# Side-chain replacements in a minibinder against a Pedobacter cytosolic protein

The target was a cytosolic protein from Pedobacter.

Target sequence: MGEYQADQFMASKGYTKLNHNGELIDPLTKAKGKGIDGIWHDPGPPPKYIISETKYGSSKLGKEQLTGDWINKNLDSAISDEKHLDAIQKALDKGTLEKQLLRVDDKGKVITEIITKK

Starting minibinder sequence: SEAKKAEDIYLASILLYGELRRLKEFLSLEVYEEIYSKAYALIKAGEYEKVLALLEETKAKYANKVEDKEEFLKLADDMIETAEEIIRIANQ

Modelled complex:
Amino acid sequence: MGEYQADQFMASKGYTKLNHNGELIDPLTKAKGKGIDGIWHDPGPPPKYIISETKYGSSKLGKEQLTGDWINKNLDSAISDEKHLDAIQKALDKGTLEKQLLRVDDKGKVITEIITKK
Amino acid sequence: SEAKKAEDIYLASILLYGELRRLKEFLSLEVYEEIYSKAYALIKAGEYEKVLALLEETKAKYANKVEDKEEFLKLADDMIETAEEIIRIANQ
């Protein structure tokens, strides 16, 4: 729930989706998947990568979600572009990867929160 | 090729920008903003040797002026390593 709105929000900021072969969630035909909800390239300036997880309403981020171990476990299967994958893995290792919680309310409004957990 | 080289530098510079943003964890806002602004301008200008010199200067100048010296030196070394990689790619 809410992943369509979160994808539209991130795309509206000019970010390029890197997971699911760049395909934005289609609310009519896509089943809810497991793993990382969003991997994004912000072209900047300056450029950066963002890992995002979407939560609807008062739903909470899982204890393991957005940890370095969780990202490392799920990252390789999420991205087919090897150069972006390598760059994101390096950012994760150096503690420079931006992590966001995208909270979607019942009206489809998206609020972002930076997540700093390791 | 020149296109591949430019792409590789772009990808490495993303890492360097992220490392530079971590300087605010150790330095006052005023010092951080001055260093970041200088580094950003030099990276955009392709002055990678000058970026490296700035990072080495930053490491030397602030190593004894921060609370967590060990973690600061690790970050400084990471930034220097990344800048050295950009220079290596640029010289291919």

All structures and effects on binding described here came from computation, and none was measured in an experiment.

## The binder's periphery and the contacts around target K94

The first variant, A3E+K44E, was superior to the starting design by the score. Neither binder position, 3 in helix 1 or 44 in helix 2, held a steady contact with the target before or after, although binder E19 gained packing against target T96. The added negative charge may have suited a lysine-rich site, but the contacts did not explain the gain or assign it to either replacement. Both were kept, and this variant became the template, the design on which further replacements were made.

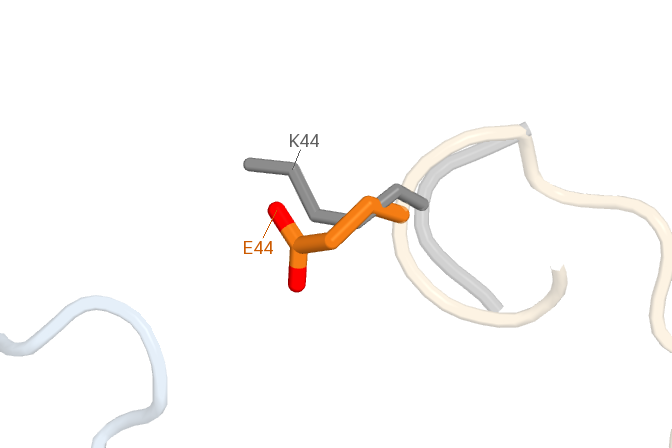
Close-up of K44E, with the old side chain gray and the new one orange; target residues, blue in close-ups, were too distant to be drawn here. Here and below, any dashes link polar atoms that lie close in one sampled model; the text counts only contacts that most of the models share.

D78G, in binder helix 4, was inferior to the template by the score and was dropped. The aspartate had packed against target K94 and formed a salt bridge with it, whereas glycine, which has no side chain, only grazed the lysine. Binder E19 formed its own salt bridge to target K94, apparently without making up for the loss.

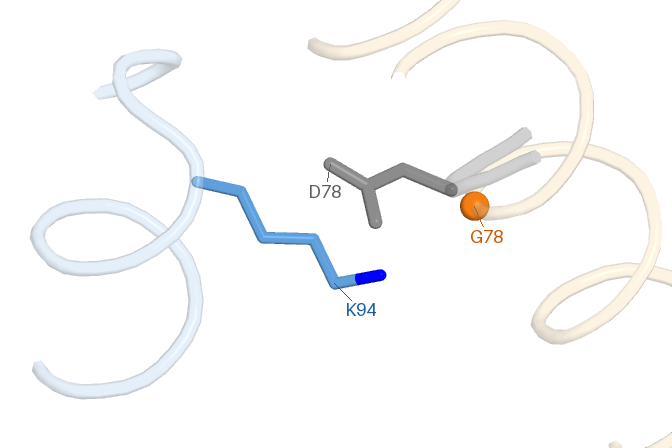
Binder replacement D78G beside target K94.

The score did not clearly separate R21Y+E81G from the template, which was retained. In binder helix 1, R21 had lightly brushed target P46, P47 and K48, and tyrosine made no lasting contact. In helix 4, glycine removed the salt bridge between binder E81 and target K94. Unless the two effects cancelled, that bridge mattered less than the contact made by binder D78.

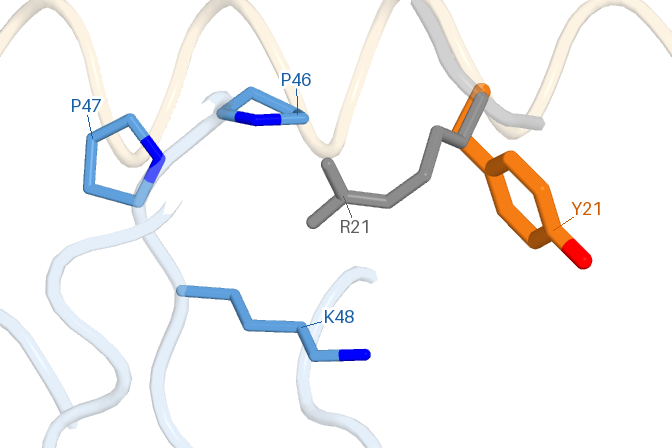
R21Y shown with target P46, P47 and K48.

L15I, in binder helix 1, proved inferior by the score and was not kept. Leucine had rested against target K90 and K94, while isoleucine lay against target K90 and A91. The two side chains are equal in size, but isoleucine branches closer to the backbone, a shape that probably fitted less well against the hydrocarbon stem of target K94.

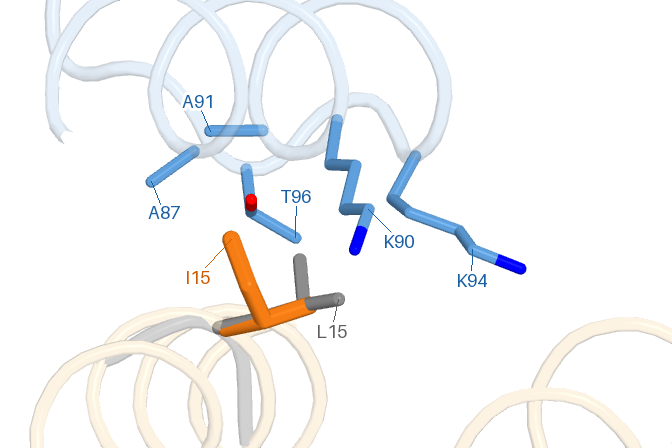
L15I among target A87, K90, A91, K94 and T96.

## Polar contacts with target K83, K94 and H41

E7R+G18A, both in binder helix 1, was far inferior by the score and was discarded. In the template, binder E7 formed a salt bridge with target K83, and binder G18 lay just within reach of target T96. The variant could not be placed reliably on the target. Arginine may have repelled the lysine, or the added methyl group may have crowded the target loop, but neither replacement was tested alone.

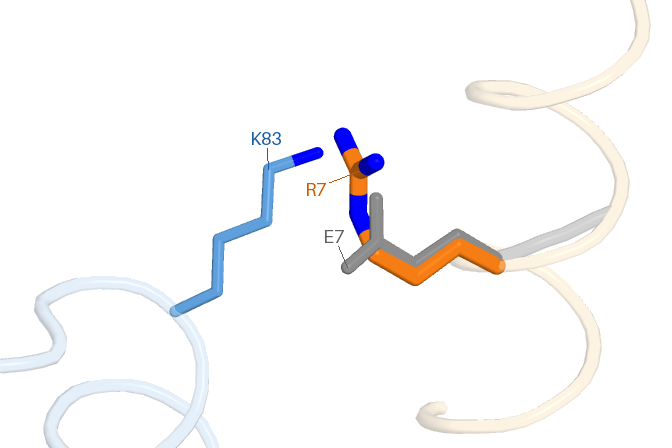
E7R near target K83, with the variant laid onto the template's pose.

A large loss also followed R22W+D78E, which was inferior by the score and left the template unchanged. R22, in binder helix 1, had hydrogen-bonded to the backbone of target K94 and packed against target T96; tryptophan bonded to the backbone of target G95 instead. Glutamate at binder position 78 kept the negative charge but hardly touched target K94, which paired with binder E19. Contacts were disturbed at both positions, so either could have caused the loss.

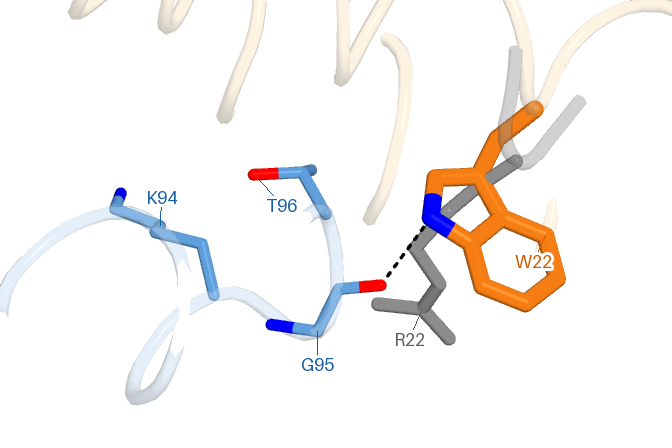
R22W beside target K94, G95 and T96.

Y10F, in binder helix 1, was far inferior to the template by the score and was rejected. The tyrosine had hydrogen-bonded to target H41 while packing against target H41 and P47. Phenylalanine lacks only the hydroxyl group, yet no dependable arrangement of the complex emerged. This suggested that the hydrogen bond helped to fix the binder's position.

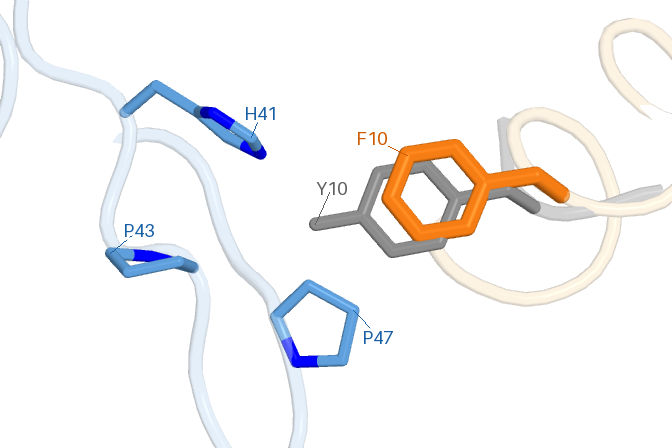
Y10F with target H41, P43 and P47.

At the same position, Y10E was likewise far inferior by the score, and tyrosine stayed. The binder's placement was again uncertain. Glutamate can accept hydrogen bonds, but it is shorter, charged and has no ring to lay against target H41 and P47. Together with Y10F, this implied that the site needed both the ring and its hydroxyl.

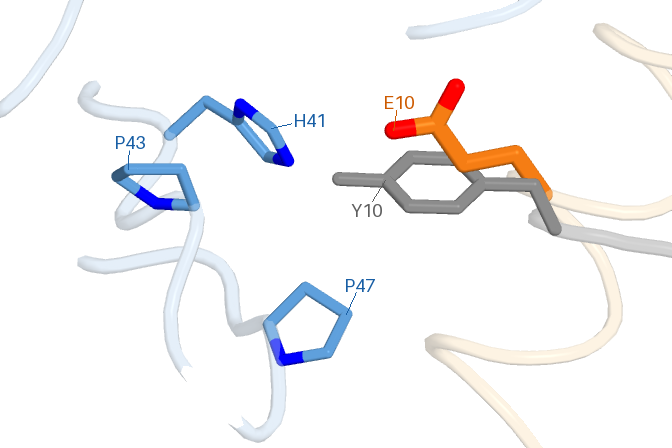
Y10E with target H41, P43 and P47.

## The target's proline-rich loop

A6E+Y40M came out about level with the template by the score and was not adopted. Binder position 6, in helix 1, had no persistent target contact as either residue. In binder helix 2, Y40 had covered target P45 and P46, and methionine retained the contact with P46 only. A long, flexible nonpolar side chain thus appeared to be an adequate substitute for the ring.

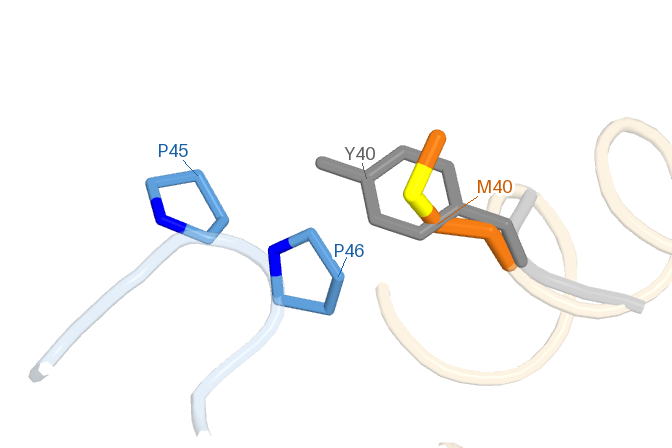
Y40M next to target P45 and P46.

By the score, E7W+Y10Q was far inferior, and it was set aside. The replacements removed the acid that had paired with target K83 and the ring that had lain against target H41 and P47, and the prediction settled on no trustworthy binding mode. The result was consistent with a need for tyrosine at binder position 10, although the share due to tryptophan could not be separated.

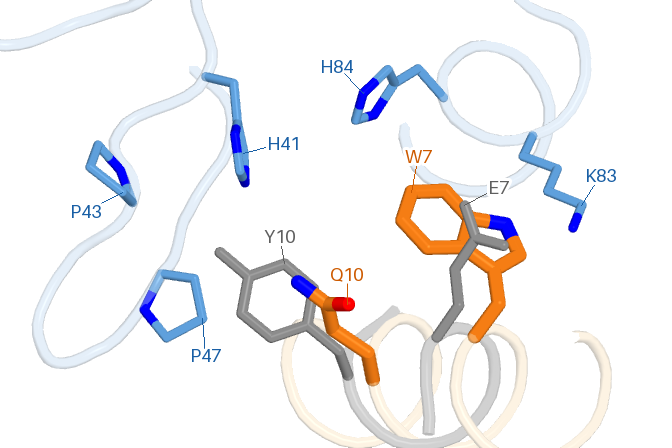
E7W+Y10Q with target H41, P43, P47, K83 and H84.

## The target's helical face from K83 to K94

L15Y gave a variant far inferior by the score, so leucine was retained. Where leucine had packed against target K90 and K94, tyrosine left the complex too uncertain for contacts to be assigned. Its larger, rigid ring may not have fitted against the target helix. Taken with L15I, this pointed to a position sensitive to both size and shape.

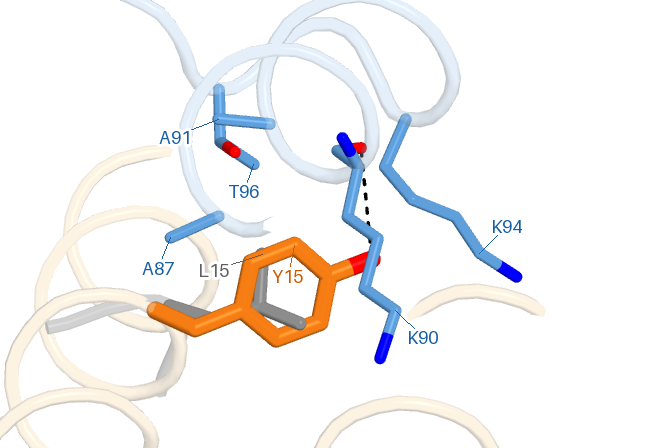
L15Y among target A87, K90, A91, K94 and T96.

D78Y was also far inferior by the score and was not carried forward. Tyrosine still packed against target K94 but could not form the salt bridge. Binder E19 again paired with that lysine and lost its packing against target T96. Every variant that replaced binder D78 lost its salt bridge and fared worse, suggesting that a precisely placed negative charge mattered more than packing alone.

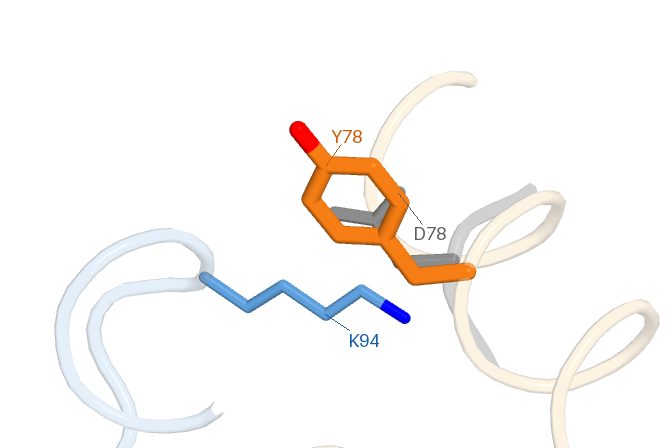
D78Y beside target K94.

L11F, in binder helix 1, was superior by the score. Leucine had packed only against target K83, whereas phenylalanine reached target K83, H84 and A87. The broad, flat ring probably covered more of the helix surface, where the small alanine leaves room, and the gain came despite the loss of packing between binder E19 and target T96. The variant became the new template, carrying A3E+L11F+K44E.

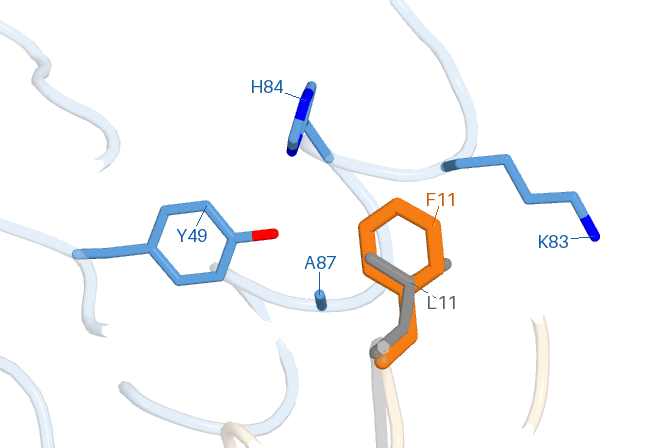
L11F with target Y49, K83, H84 and A87.

Against this template, L15E+L16F in binder helix 1 was far inferior by the score and was discarded. Binder L15 had packed against target K94; glutamate touched target K90 and K94 and formed a salt bridge with the latter, as did binder E19. Binder position 16 had no steady contact in either form. However, binder Y10 and R22 lost their hydrogen bonds to the backbones of target P43 and K94, respectively, and binder D78 lost its packing against target K94. The new charge pairs may have displaced more useful contacts, though an effect of L16F could not be excluded.

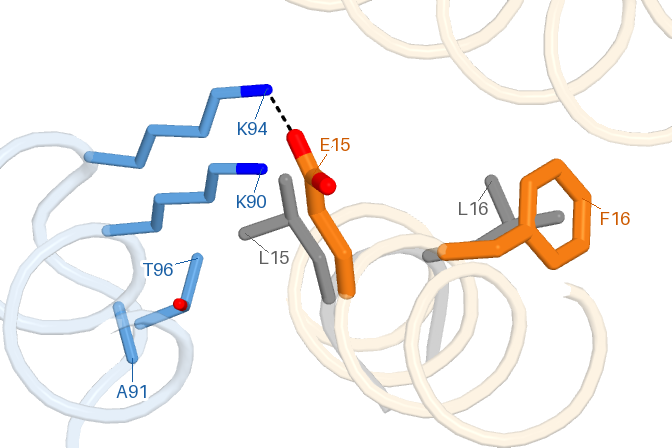
L15E+L16F with target K90, A91, K94 and T96.

## The flanks of target P47 and K94

S13L, in binder helix 1, left the score essentially unchanged, and the template stood. Serine had made only glancing contact with target P47, and leucine found no stable partner on the target, while binder E19 regained its packing against target T96. The extra nonpolar bulk seemed to add nothing at this position.

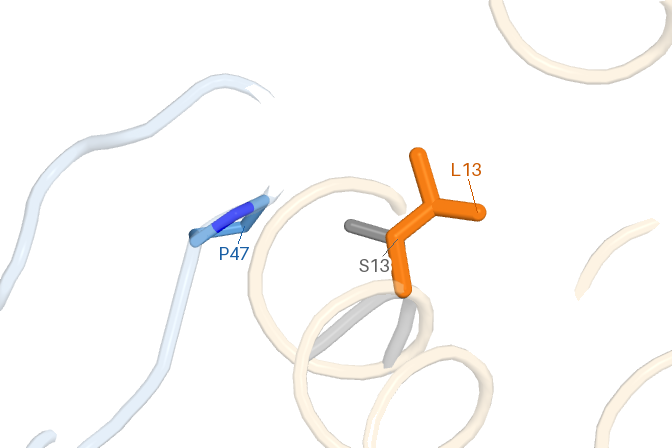
S13L near target P47.

The charge reversal E81R, in binder helix 4, was inferior by the score and was dropped. In this template the glutamate scarcely reached target K94, but arginine brought a positive charge close to that lysine. Since the earlier variant containing E81G had been neutral, repulsion was a likelier cause than loss of the acid.

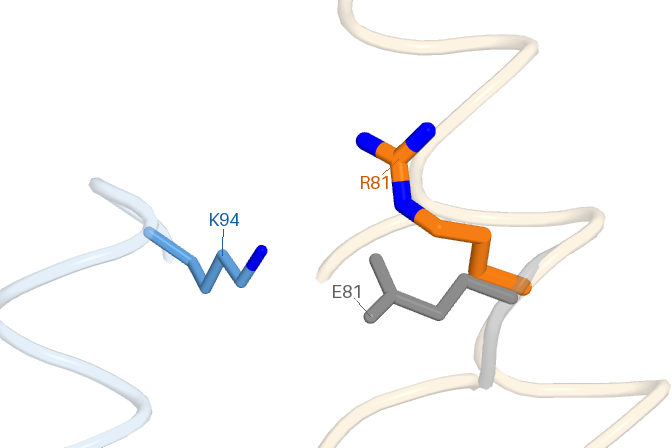
E81R beside target K94.

Y17I+Y40V was far inferior to the template by the score and was not kept. Y17, in binder helix 1, had packed against target P46 and P47, and binder Y40 against target P45 and P46. Both smaller, branched side chains reached only target P46, and binder Y10 lost its hydrogen bond to the backbone of target P43. Aromatic rings stack well on prolines, so reduced coverage of the loop was a plausible cause. The tolerance of Y40M hinted that Y17 mattered more, but valine is shorter than methionine and could also have contributed.

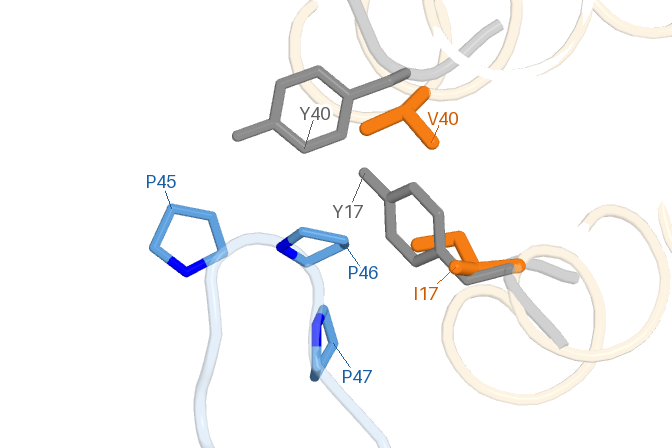
Y17I+Y40V with target P45, P46 and P47.

## The interface as a whole

The best design carried A3E+L11F+K44E. It was far superior to the starting design by the score, and its interface was predicted with confidence.

Final minibinder sequence: SEEKKAEDIYFASILLYGELRRLKEFLSLEVYEEIYSKAYALIEAGEYEKVLALLEETKAKYANKVEDKEEFLKLADDMIETAEEIIRIANQ

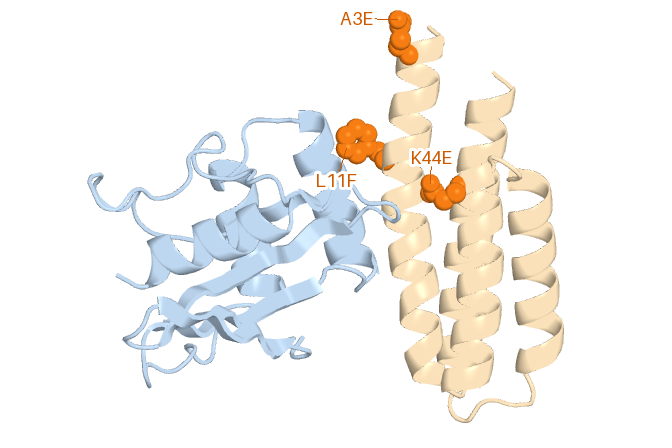
The final complex, with the target pale blue, the binder pale orange and the side chains that differ from the start shown as orange spheres.

The predictions favored a binder whose helix 1 spanned the target's proline-rich loop and its lysine-bearing helix. On the loop side, they favored tyrosine at binder position 10, which packed against target H41 and P47 and hydrogen-bonded to target H41 and the backbone of P43. Binder Y17 covered target P46 and P47, and binder position 40 accepted tyrosine or methionine. Binder I14, which was never varied, packed against target P47 and Y49, and binder E44 rested against target P45 in the final model.

Along the target helix, the predictions favored phenylalanine at binder position 11, against target K83, H84 and A87. Target K94 was best served by three binder residues: leucine at 15 for packing, aspartate at 78 for packing and a salt bridge, and arginine at 22 for a backbone hydrogen bond. Binder E7 packed against target K83 in the final model, although the case for keeping it, like that for binder R22, rested only on paired replacements.

The predictions disfavored removing the ring or hydroxyl of binder Y10, reshaping binder L15, replacing binder D78, or shrinking binder Y17 and Y40 together. They also argued against adding positive charge near target K94, and possibly near target K83. New salt bridges to target K94 did not rescue variants that had disturbed the existing contacts, whereas broader packing that left the main polar contacts in place improved predicted binding.